Biochemist: This site on an alphaproteobacterial Rieske domain-containing protein is mostly loops, with aromatic and aliphatic side chains scattered among charged ones. How does a nanobody cover the greasy parts and still satisfy the polar groups?

The target: MSDAWKSYRGAPAEGAILCDAHDIGEGSLKSIKFGPADFPILIVRSAGTLAAYVNACPHQYLPLDHRGDNVLSADGTVLRCTNHSAGFRVQDGIGVEGLGLNCALDAIPIVVDDDGQIRVHGASAH

The starting nanobody, numbered sequentially like the target: QVQLQESGGGLVQAGGSLRLSCAASGSLSSEDIVGWYRQAPGKQREFVAISWGRFTNEAGSVKGRFTISRDNAKNTVYLQMNSLEPEDTAVYYCNVHKDDDEYWGQGTQVTVSA

This is the structural model for those sequences.
């Protein structure tokens, strides 16, 4: 998992609580603005995956959900930018459609803690 | 409808600085997404910088050299360009996303001589 998410101004620190995992149902997304810099995060639960991404579509860095909330594909496997023909795999953010090819969303490593909170967790220390 | 007018372009020697301004005819709010793009001759228009809310980002090729800012009270977006290189030569366009609409300026030429 890339560390690119750390290069953004206002990126959350290790251990930061993002939201309650119960706030995100199966087949759903949650868009949050974290901290004083309004760091944009998109959290998705779909197809056995709970994943977080910087909510900025590569190339123009617009939020994926800027034009609406129809971001998740019908089969729940692709996140689509509402501004561009770009699609990214839910599991790892790798671009798989259109302008997303050869690009990726910037993944934010997360865990769910014992209290049911989604936390930033840099598991990719190796 | 929003009209955007860029200014502040010109000829500058490498290593110099320019500050571009983009005046909007309507009000800008923190929810509006503002950005700068550029297009060199024979190339596709490319992302330079974006701002929405308190979030900002700049393209990797200009990060550390260019800074986007905005003054919503003046309905103006800025691009501070430092350490200019000849590769920065392009027409620079202001862009605003307001509600579901996208607006572009007519562009301002920046020319960086060696």
């Amino acid at each position: 998992m890339s560390d690119a998410w750390k290069s953004y101004r206002g990126a959350p620190a290790e251990g930061a609580i993002l939201c309650d995992a119960h706030d995100i149902g199966e087949g759903s997304l949650k868009s949050i603005k974290f901290g004083p810099a309004d760091f944009p995060i998109l959290i998705v639960r779909s197809a056995g995956t709970l994943a977080a991404y910087v909510n900025a579509c590569p190339h123009q860095y617009l939020p994926l959900d800027h034009r609406g909330d129809n971001v998740l594909s019908a089969d729940g496997t692709v996140l689509r930018c509402t501004n561009h023909s770009a699609g990214f795999r839910v599991q790892d953010g790798i671009g798989v459609e259109g302008l997303g090819l050869n690009c990726a969303l910037d993944a934010i490593p997360i865990v769910v803690d014992d209290d049911g909170q989604i936390r930033v967790h840099g598991a990719s220390a190796h | 409808q929003v009209q955007l007018q860029e200014s502040g372009g010109g000829l500058v020697q490498a290593g110099g600085s320019l500050r571009l301004s983009c005046a909007a005819s309507g009000s800008l709010s923190s929810e509006d997404i503002v950005g700068w793009y550029r297009q060199a001759p024979g190339k596709q228009r490319e992302f330079v910088a974006i701002s929405w809310g308190r979030f900002t980002n700049e393209a990797g090729s200009v990060k550390g050299r260019f800074t986007i800012s905005r003054d919503n009270a003046k309905n103006t977006v800025y691009l501070q360009m430092n350490s200019l290189e000849p590769e920065d030569t392009a027409v620079y366009y202001c862009n605003v996303h307001k509600d579901d609409d996208e607006y572009w300026g007519q562009g301002t030429q920046v020319t960086v001589s060696a």

Structural biologist: Every structure and effect we discuss is computed, not measured. Initially, the binder's framework residues Y37 and F47 lie against target Q60, with F47 also on target Y61. From CDR2, I50 covers target Y61 and L62, and W52 covers target P40 and P63.

Biochemist: Take I33Q+R54P. I33, in CDR1, touches target L62, P63 and H66, while R54, in CDR2, touches target A37 and pairs with D38. Is this mutant worth synthesizing for tighter binding?

Structural biologist: No, predicted binding is far worse, and no reliable pose emerges. Glutamine puts an amide against a greasy patch, and proline removes the charge and restricts the backbone. Either could be responsible.

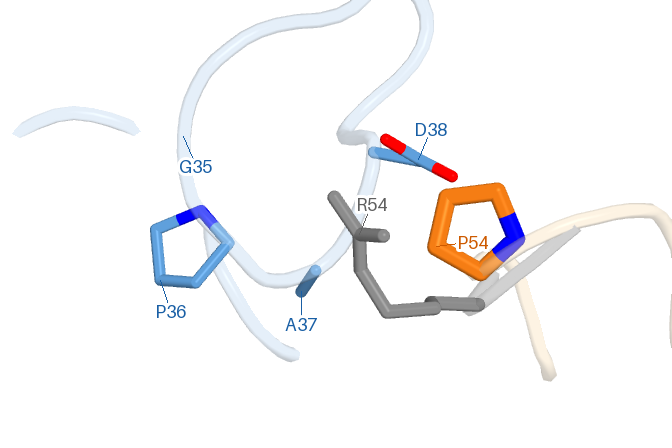
R54P laid onto the earlier pose near target A37 and D38, with the old side chain gray, the new one orange and target residues blue. These views use one predicted model apiece and draw its polar contacts as dashes; the text follows the consensus of the predictions, so the two can differ.

Biochemist: What happens to affinity with I50K+F55I? I50 rests on target Y61 and L62, and F55, also in CDR2, on target Y8 and P40.

Structural biologist: Predicted affinity falls sharply, and the placement becomes uncertain. Burying a charge and losing an aromatic face are both plausible costs.

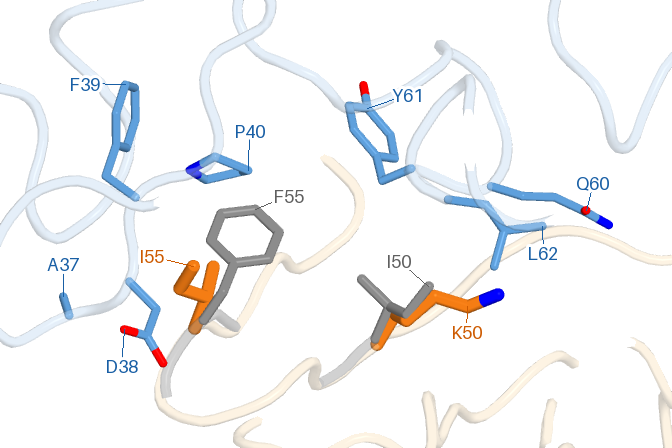
I50K+F55I laid onto the earlier pose near target P40, Y61 and L62.

Biochemist: In CDR2, T56 grazes target R9, and in CDR3, the backbone of D100 hydrogen-bonds to target R67. Is binding lower or higher after T56S+D100Y?

Structural biologist: Neither; it is predicted to be essentially the same. S56 hydrogen-bonds to target R9, Y100 keeps the backbone bond and leans on target R67, and binder E31 pairs with target K33. These additions bring no evident gain, so we keep the starting design.

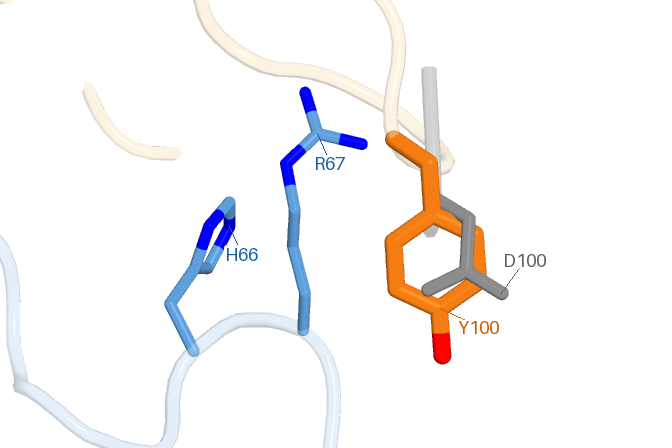
D100Y beside target H66 and R67.

Biochemist: Would T56P+D100G, replacing those same residues by target R9 and R67, be worth making?

Structural biologist: No, it is expected to bind far worse, with no dependable pose. Proline lacks a backbone NH and may distort CDR2, while glycine may loosen CDR3.

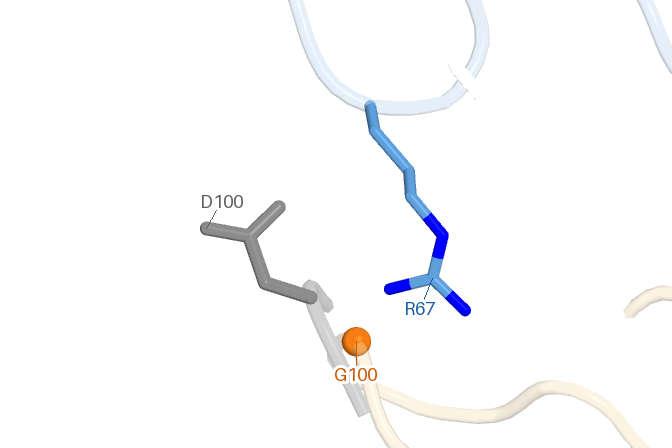
D100G beside target R67.

Biochemist: How does affinity respond to I33L+E102N? I33 sits on target L62, P63 and H66, and E102, in CDR3, has no lasting contact.

Structural biologist: It falls in the prediction, and the pose is uncertain. Leucine is similarly greasy but branches differently, so shape may matter, though the lost charge could matter too.

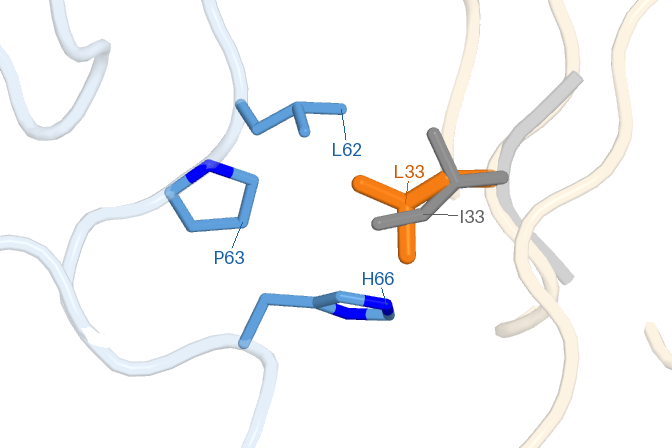
I33L beside target L62, P63 and H66.

Biochemist: G53, in CDR2, has no steady partner, and F55 touches target Y8 and P40. Is binding lower or higher after G53S+F55V?

Structural biologist: Lower, by prediction, without a trustworthy pose. I suspect valine is too small to replace the ring, but serine's effect isn't isolated.

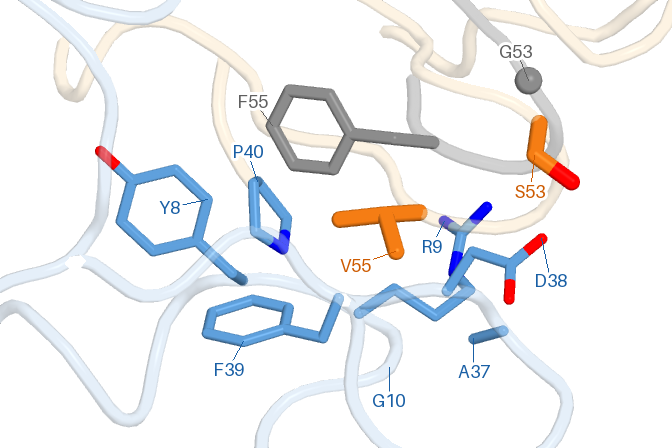
G53S+F55V near target Y8, F39 and P40.

Biochemist: R54G+T56G removes the arginine paired with target D38 and the threonine grazing target R9. Is it worth synthesizing?

Structural biologist: Yes, predicted binding improves, making this the best design so far. G54 and G56 form backbone-to-backbone hydrogen bonds with target A37 and R9, respectively. Binder H97 gains a hydrogen bond to target H66, which I33 stops touching. The glycines may let the loop settle closer, outweighing the lost salt bridge.

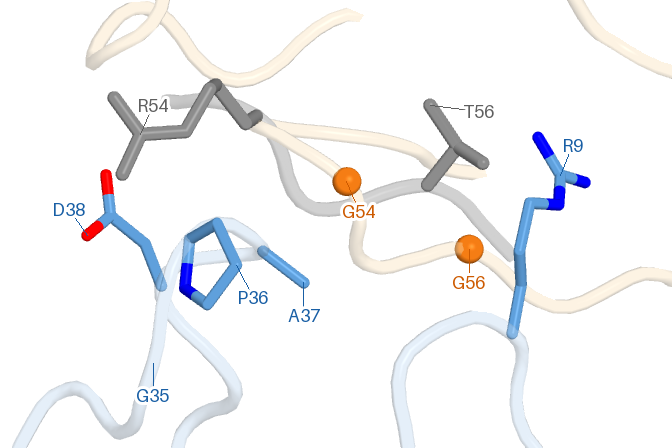
R54G+T56G near target R9, A37 and D38.

Biochemist: In that design, G53 brushes target A37 and G54 bonds to its backbone. What does G53W+G54M do to affinity?

Structural biologist: Computed affinity falls. W53 contacts and hydrogen-bonds to target D38, and M54 keeps the backbone bond while resting on target A37. The contacts don't explain the loss.

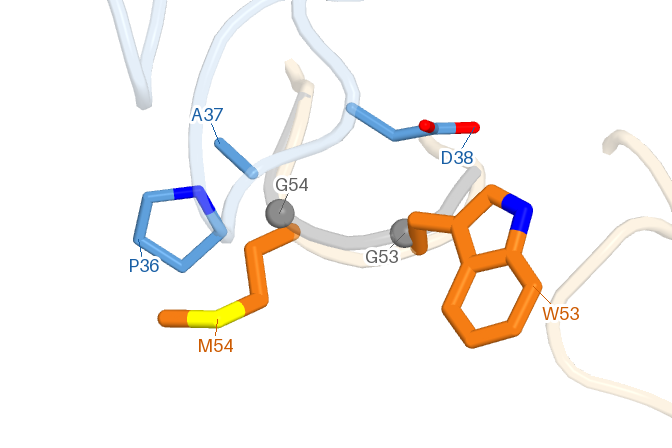
G53W+G54M near target P36, A37 and D38.

Biochemist: And G54R+G56D, replacing the glycines bonded to target A37 and R9: lower or higher?

Structural biologist: Predicted binding is lower. R54 forms a salt bridge with target D38, and D56 with target R9. Other contacts shift, and binder H97 loses its bond to target H66. Exposed ion pairs may not repay the cost of shedding water and repositioning the loop.

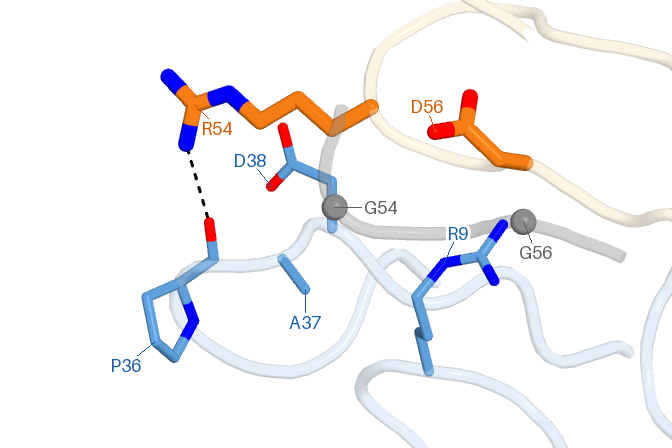
G54R+G56D near target R9, A37 and D38.

Biochemist: G53 only brushes target A37, and N57, in CDR2, touches target Y8. Is G53M+N57F worth making?

Structural biologist: Yes, it is expected to bind better and becomes the best design so far, with both glycine edits retained. M53 lies against target D38, and F57 touches both target Y8 and Y61. A ring plausibly suits those tyrosines, although methionine may share the credit.

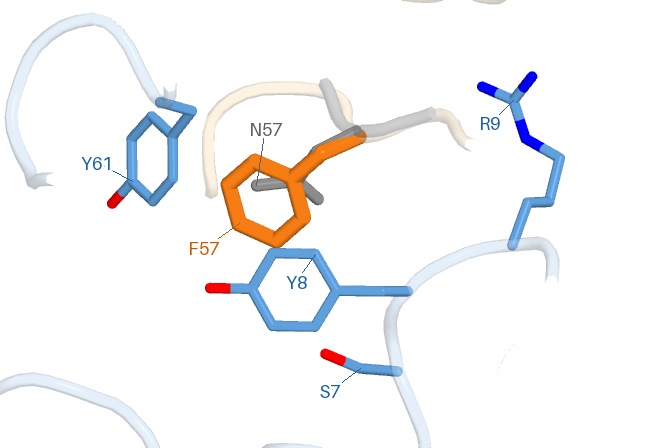
N57F near target Y8 and Y61.

Biochemist: F55 now touches target Y8, F39 and P40 and bonds to A37 backbone to backbone. Binder E58 pairs with target R9. What happens with F55M+E58V?

Structural biologist: Modelled affinity drops steeply, leaving no reliable pose. Methionine is greasy but has no flat face, and valine cannot pair with arginine, so both are suspects.

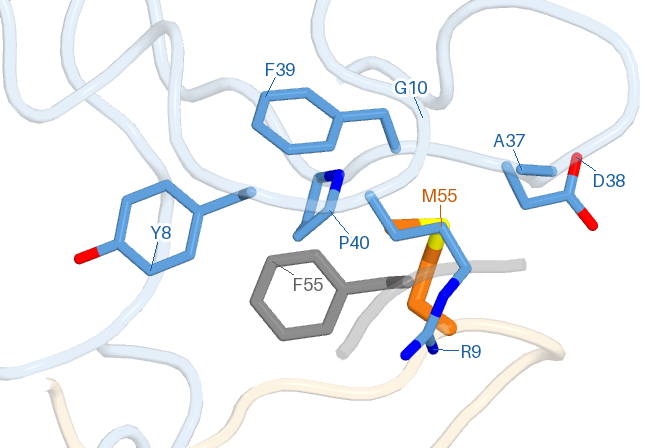
F55M near target Y8, F39 and P40.

Biochemist: I33 contacts target L62 and H66, and F57 contacts target Y8 and Y61. Does I33Q+F57W lower or raise binding?

Structural biologist: It lowers predicted binding greatly, and the pose is unresolved. Glutamine may again suit the leucine poorly, or tryptophan may be too large.

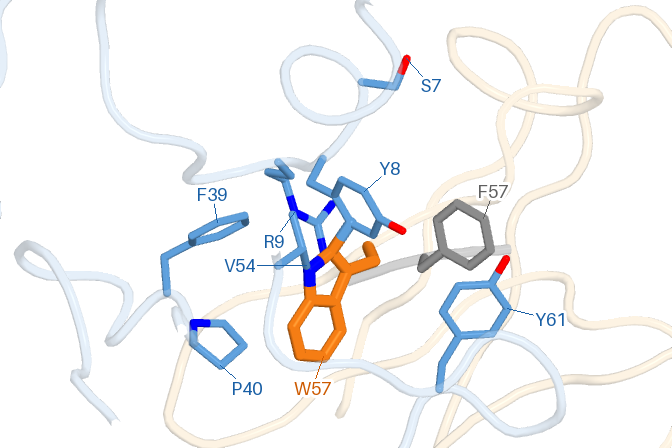
F57W near target Y8, P40 and Y61.

Biochemist: Should I synthesize G56P+F57N? G56 bonds to the backbone of target R9, and F57 sits against the two target tyrosines.

Structural biologist: No, the prediction is far worse, with no convincing pose. Proline cannot donate a backbone hydrogen bond, and asparagine gives up the ring. Earlier designs tolerated N57, which makes proline the stronger suspect.

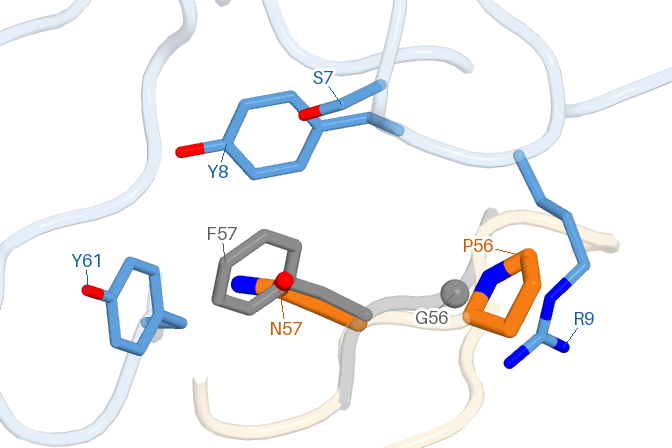
G56P+F57N laid onto the earlier pose near target Y8, R9 and Y61.

Biochemist: M53 rests on target D38, and G54 bonds to the backbone of target A37. What happens to affinity with M53K+G54D?

Structural biologist: Predicted affinity rises, and this is now the best design so far. K53 touches target A37 and forms a salt bridge with D38. D54 rests on target A37 without the backbone bond, and binder W52 gains a hydrogen bond to target D38's backbone. Position 53 may present a positive charge better than 54 did, but the edits aren't separated.

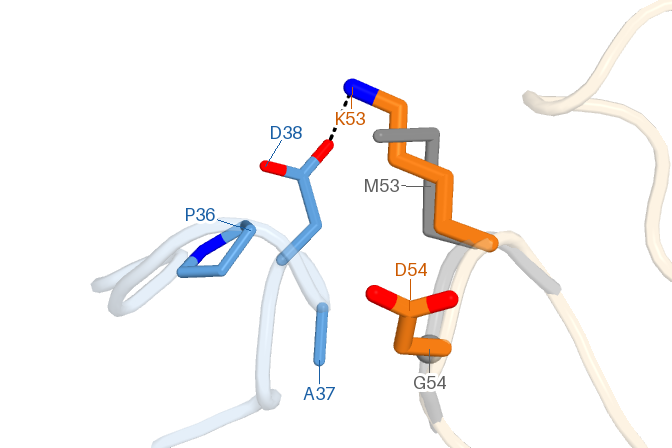
M53K+G54D near target P36, A37 and D38.

Biochemist: Here E102 pairs with target R67, and F57 still touches target Y8 and Y61. Is binding lower or higher after F57W+E102R?

Structural biologist: Much lower in the model, with no secure placement. R102 would likely repel target R67, and the bulkier ring may add strain.

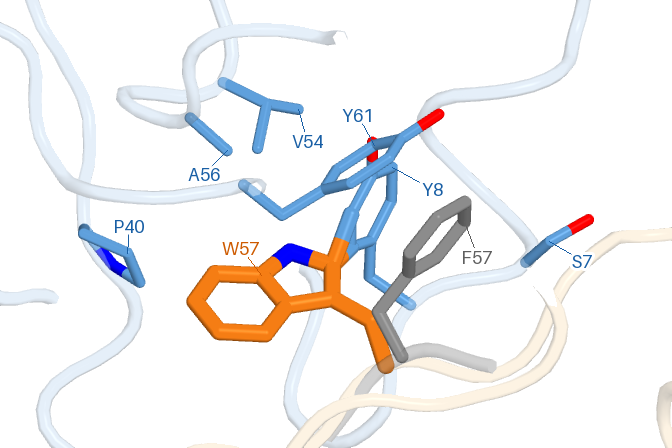
F57W near target Y8, P40 and Y61.

Biochemist: Is F57W+H97M worth making? Besides the ring on the target tyrosines, it replaces H97 in CDR3, which touches target L62 and H66 and hydrogen-bonds to the latter.

Structural biologist: No, it is predicted to bind far worse. W57 keeps both tyrosines and reaches target S7, but M97 holds only target L62, and binder E102 loses its salt bridge. CDR3's grip may have loosened. Still, every mutant containing W57 fares badly, so tryptophan remains suspect.

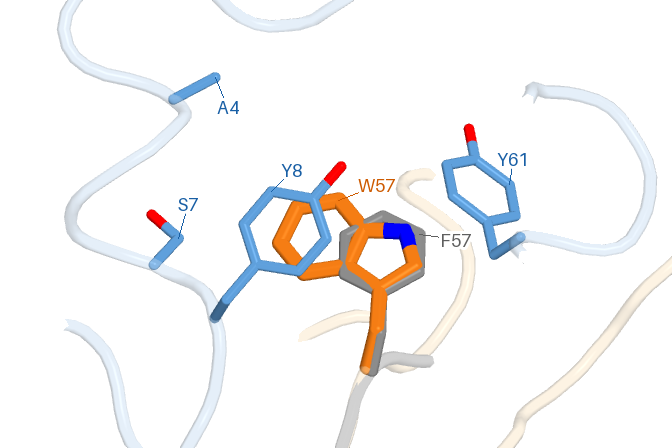
F57W near target S7, Y8 and Y61.

Biochemist: K53 pairs with target D38, and G56 bonds to target R9's backbone. What does K53P+G56P do to affinity?

Structural biologist: Predicted affinity falls a long way, and no credible pose remains. The prolines remove a charge and backbone donors, and probably reshape CDR2.

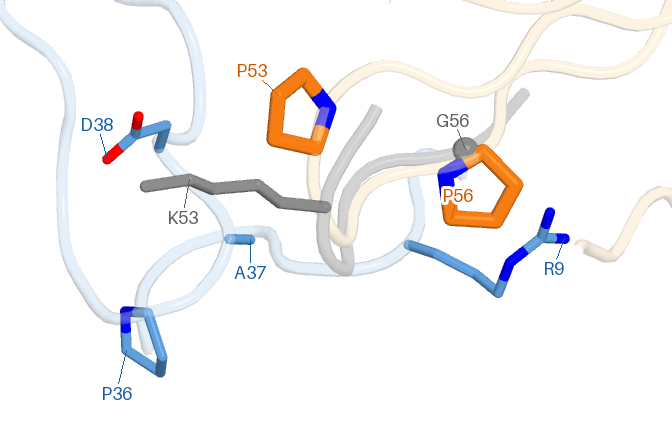
K53P+G56P laid onto the earlier pose near target R9, A37 and D38.

Biochemist: Which design is best overall?

Structural biologist: The one carrying G53K+R54D+T56G+N57F relative to the start. Its predicted binding is far better, and its modelled interface is confident.

Its sequence: QVQLQESGGGLVQAGGSLRLSCAASGSLSSEDIVGWYRQAPGKQREFVAISWKDFGFEAGSVKGRFTISRDNAKNTVYLQMNSLEPEDTAVYYCNVHKDDDEYWGQGTQVTVSA

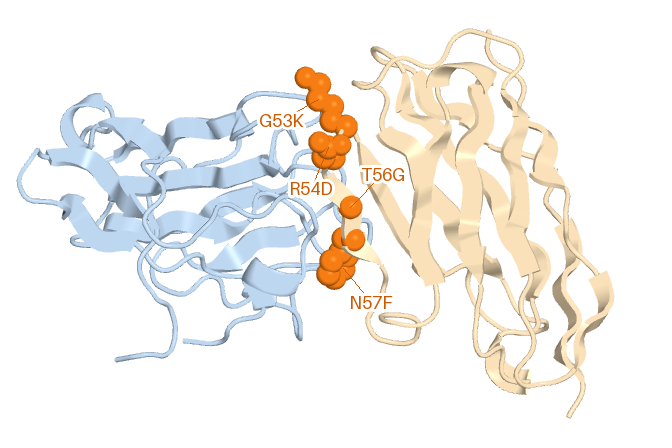
The final complex, with the target pale blue, the binder pale orange and side chains that differ from the start as orange spheres.

Biochemist: So what does this target want from a binder?

Structural biologist: The predictions favor a nonpolar center: binder I33 and I50 on target L62, F47 on target Y61, W52 on target P40 and P63, and phenylalanines at 55 and 57 against target Y8. Binder Y37, F47 and W52 were never varied, so their importance is inferred from contacts.

Around that center, they favor glycine at binder 56, bonding to target R9's backbone, and lysine at 53, facing target D38, with aspartate at 54. Binder E58 and E102 supply acids for target R9 and R67, and H97 hydrogen-bonds to target H66.

They disfavor proline in CDR2, polar replacements at binder 33 or 50, nonaromatic residues at 55, tryptophan at 57 and arginine at 102. All these edits came in pairs, so individual blame is tentative, and extra contacts or salt bridges alone do not guarantee better predicted binding.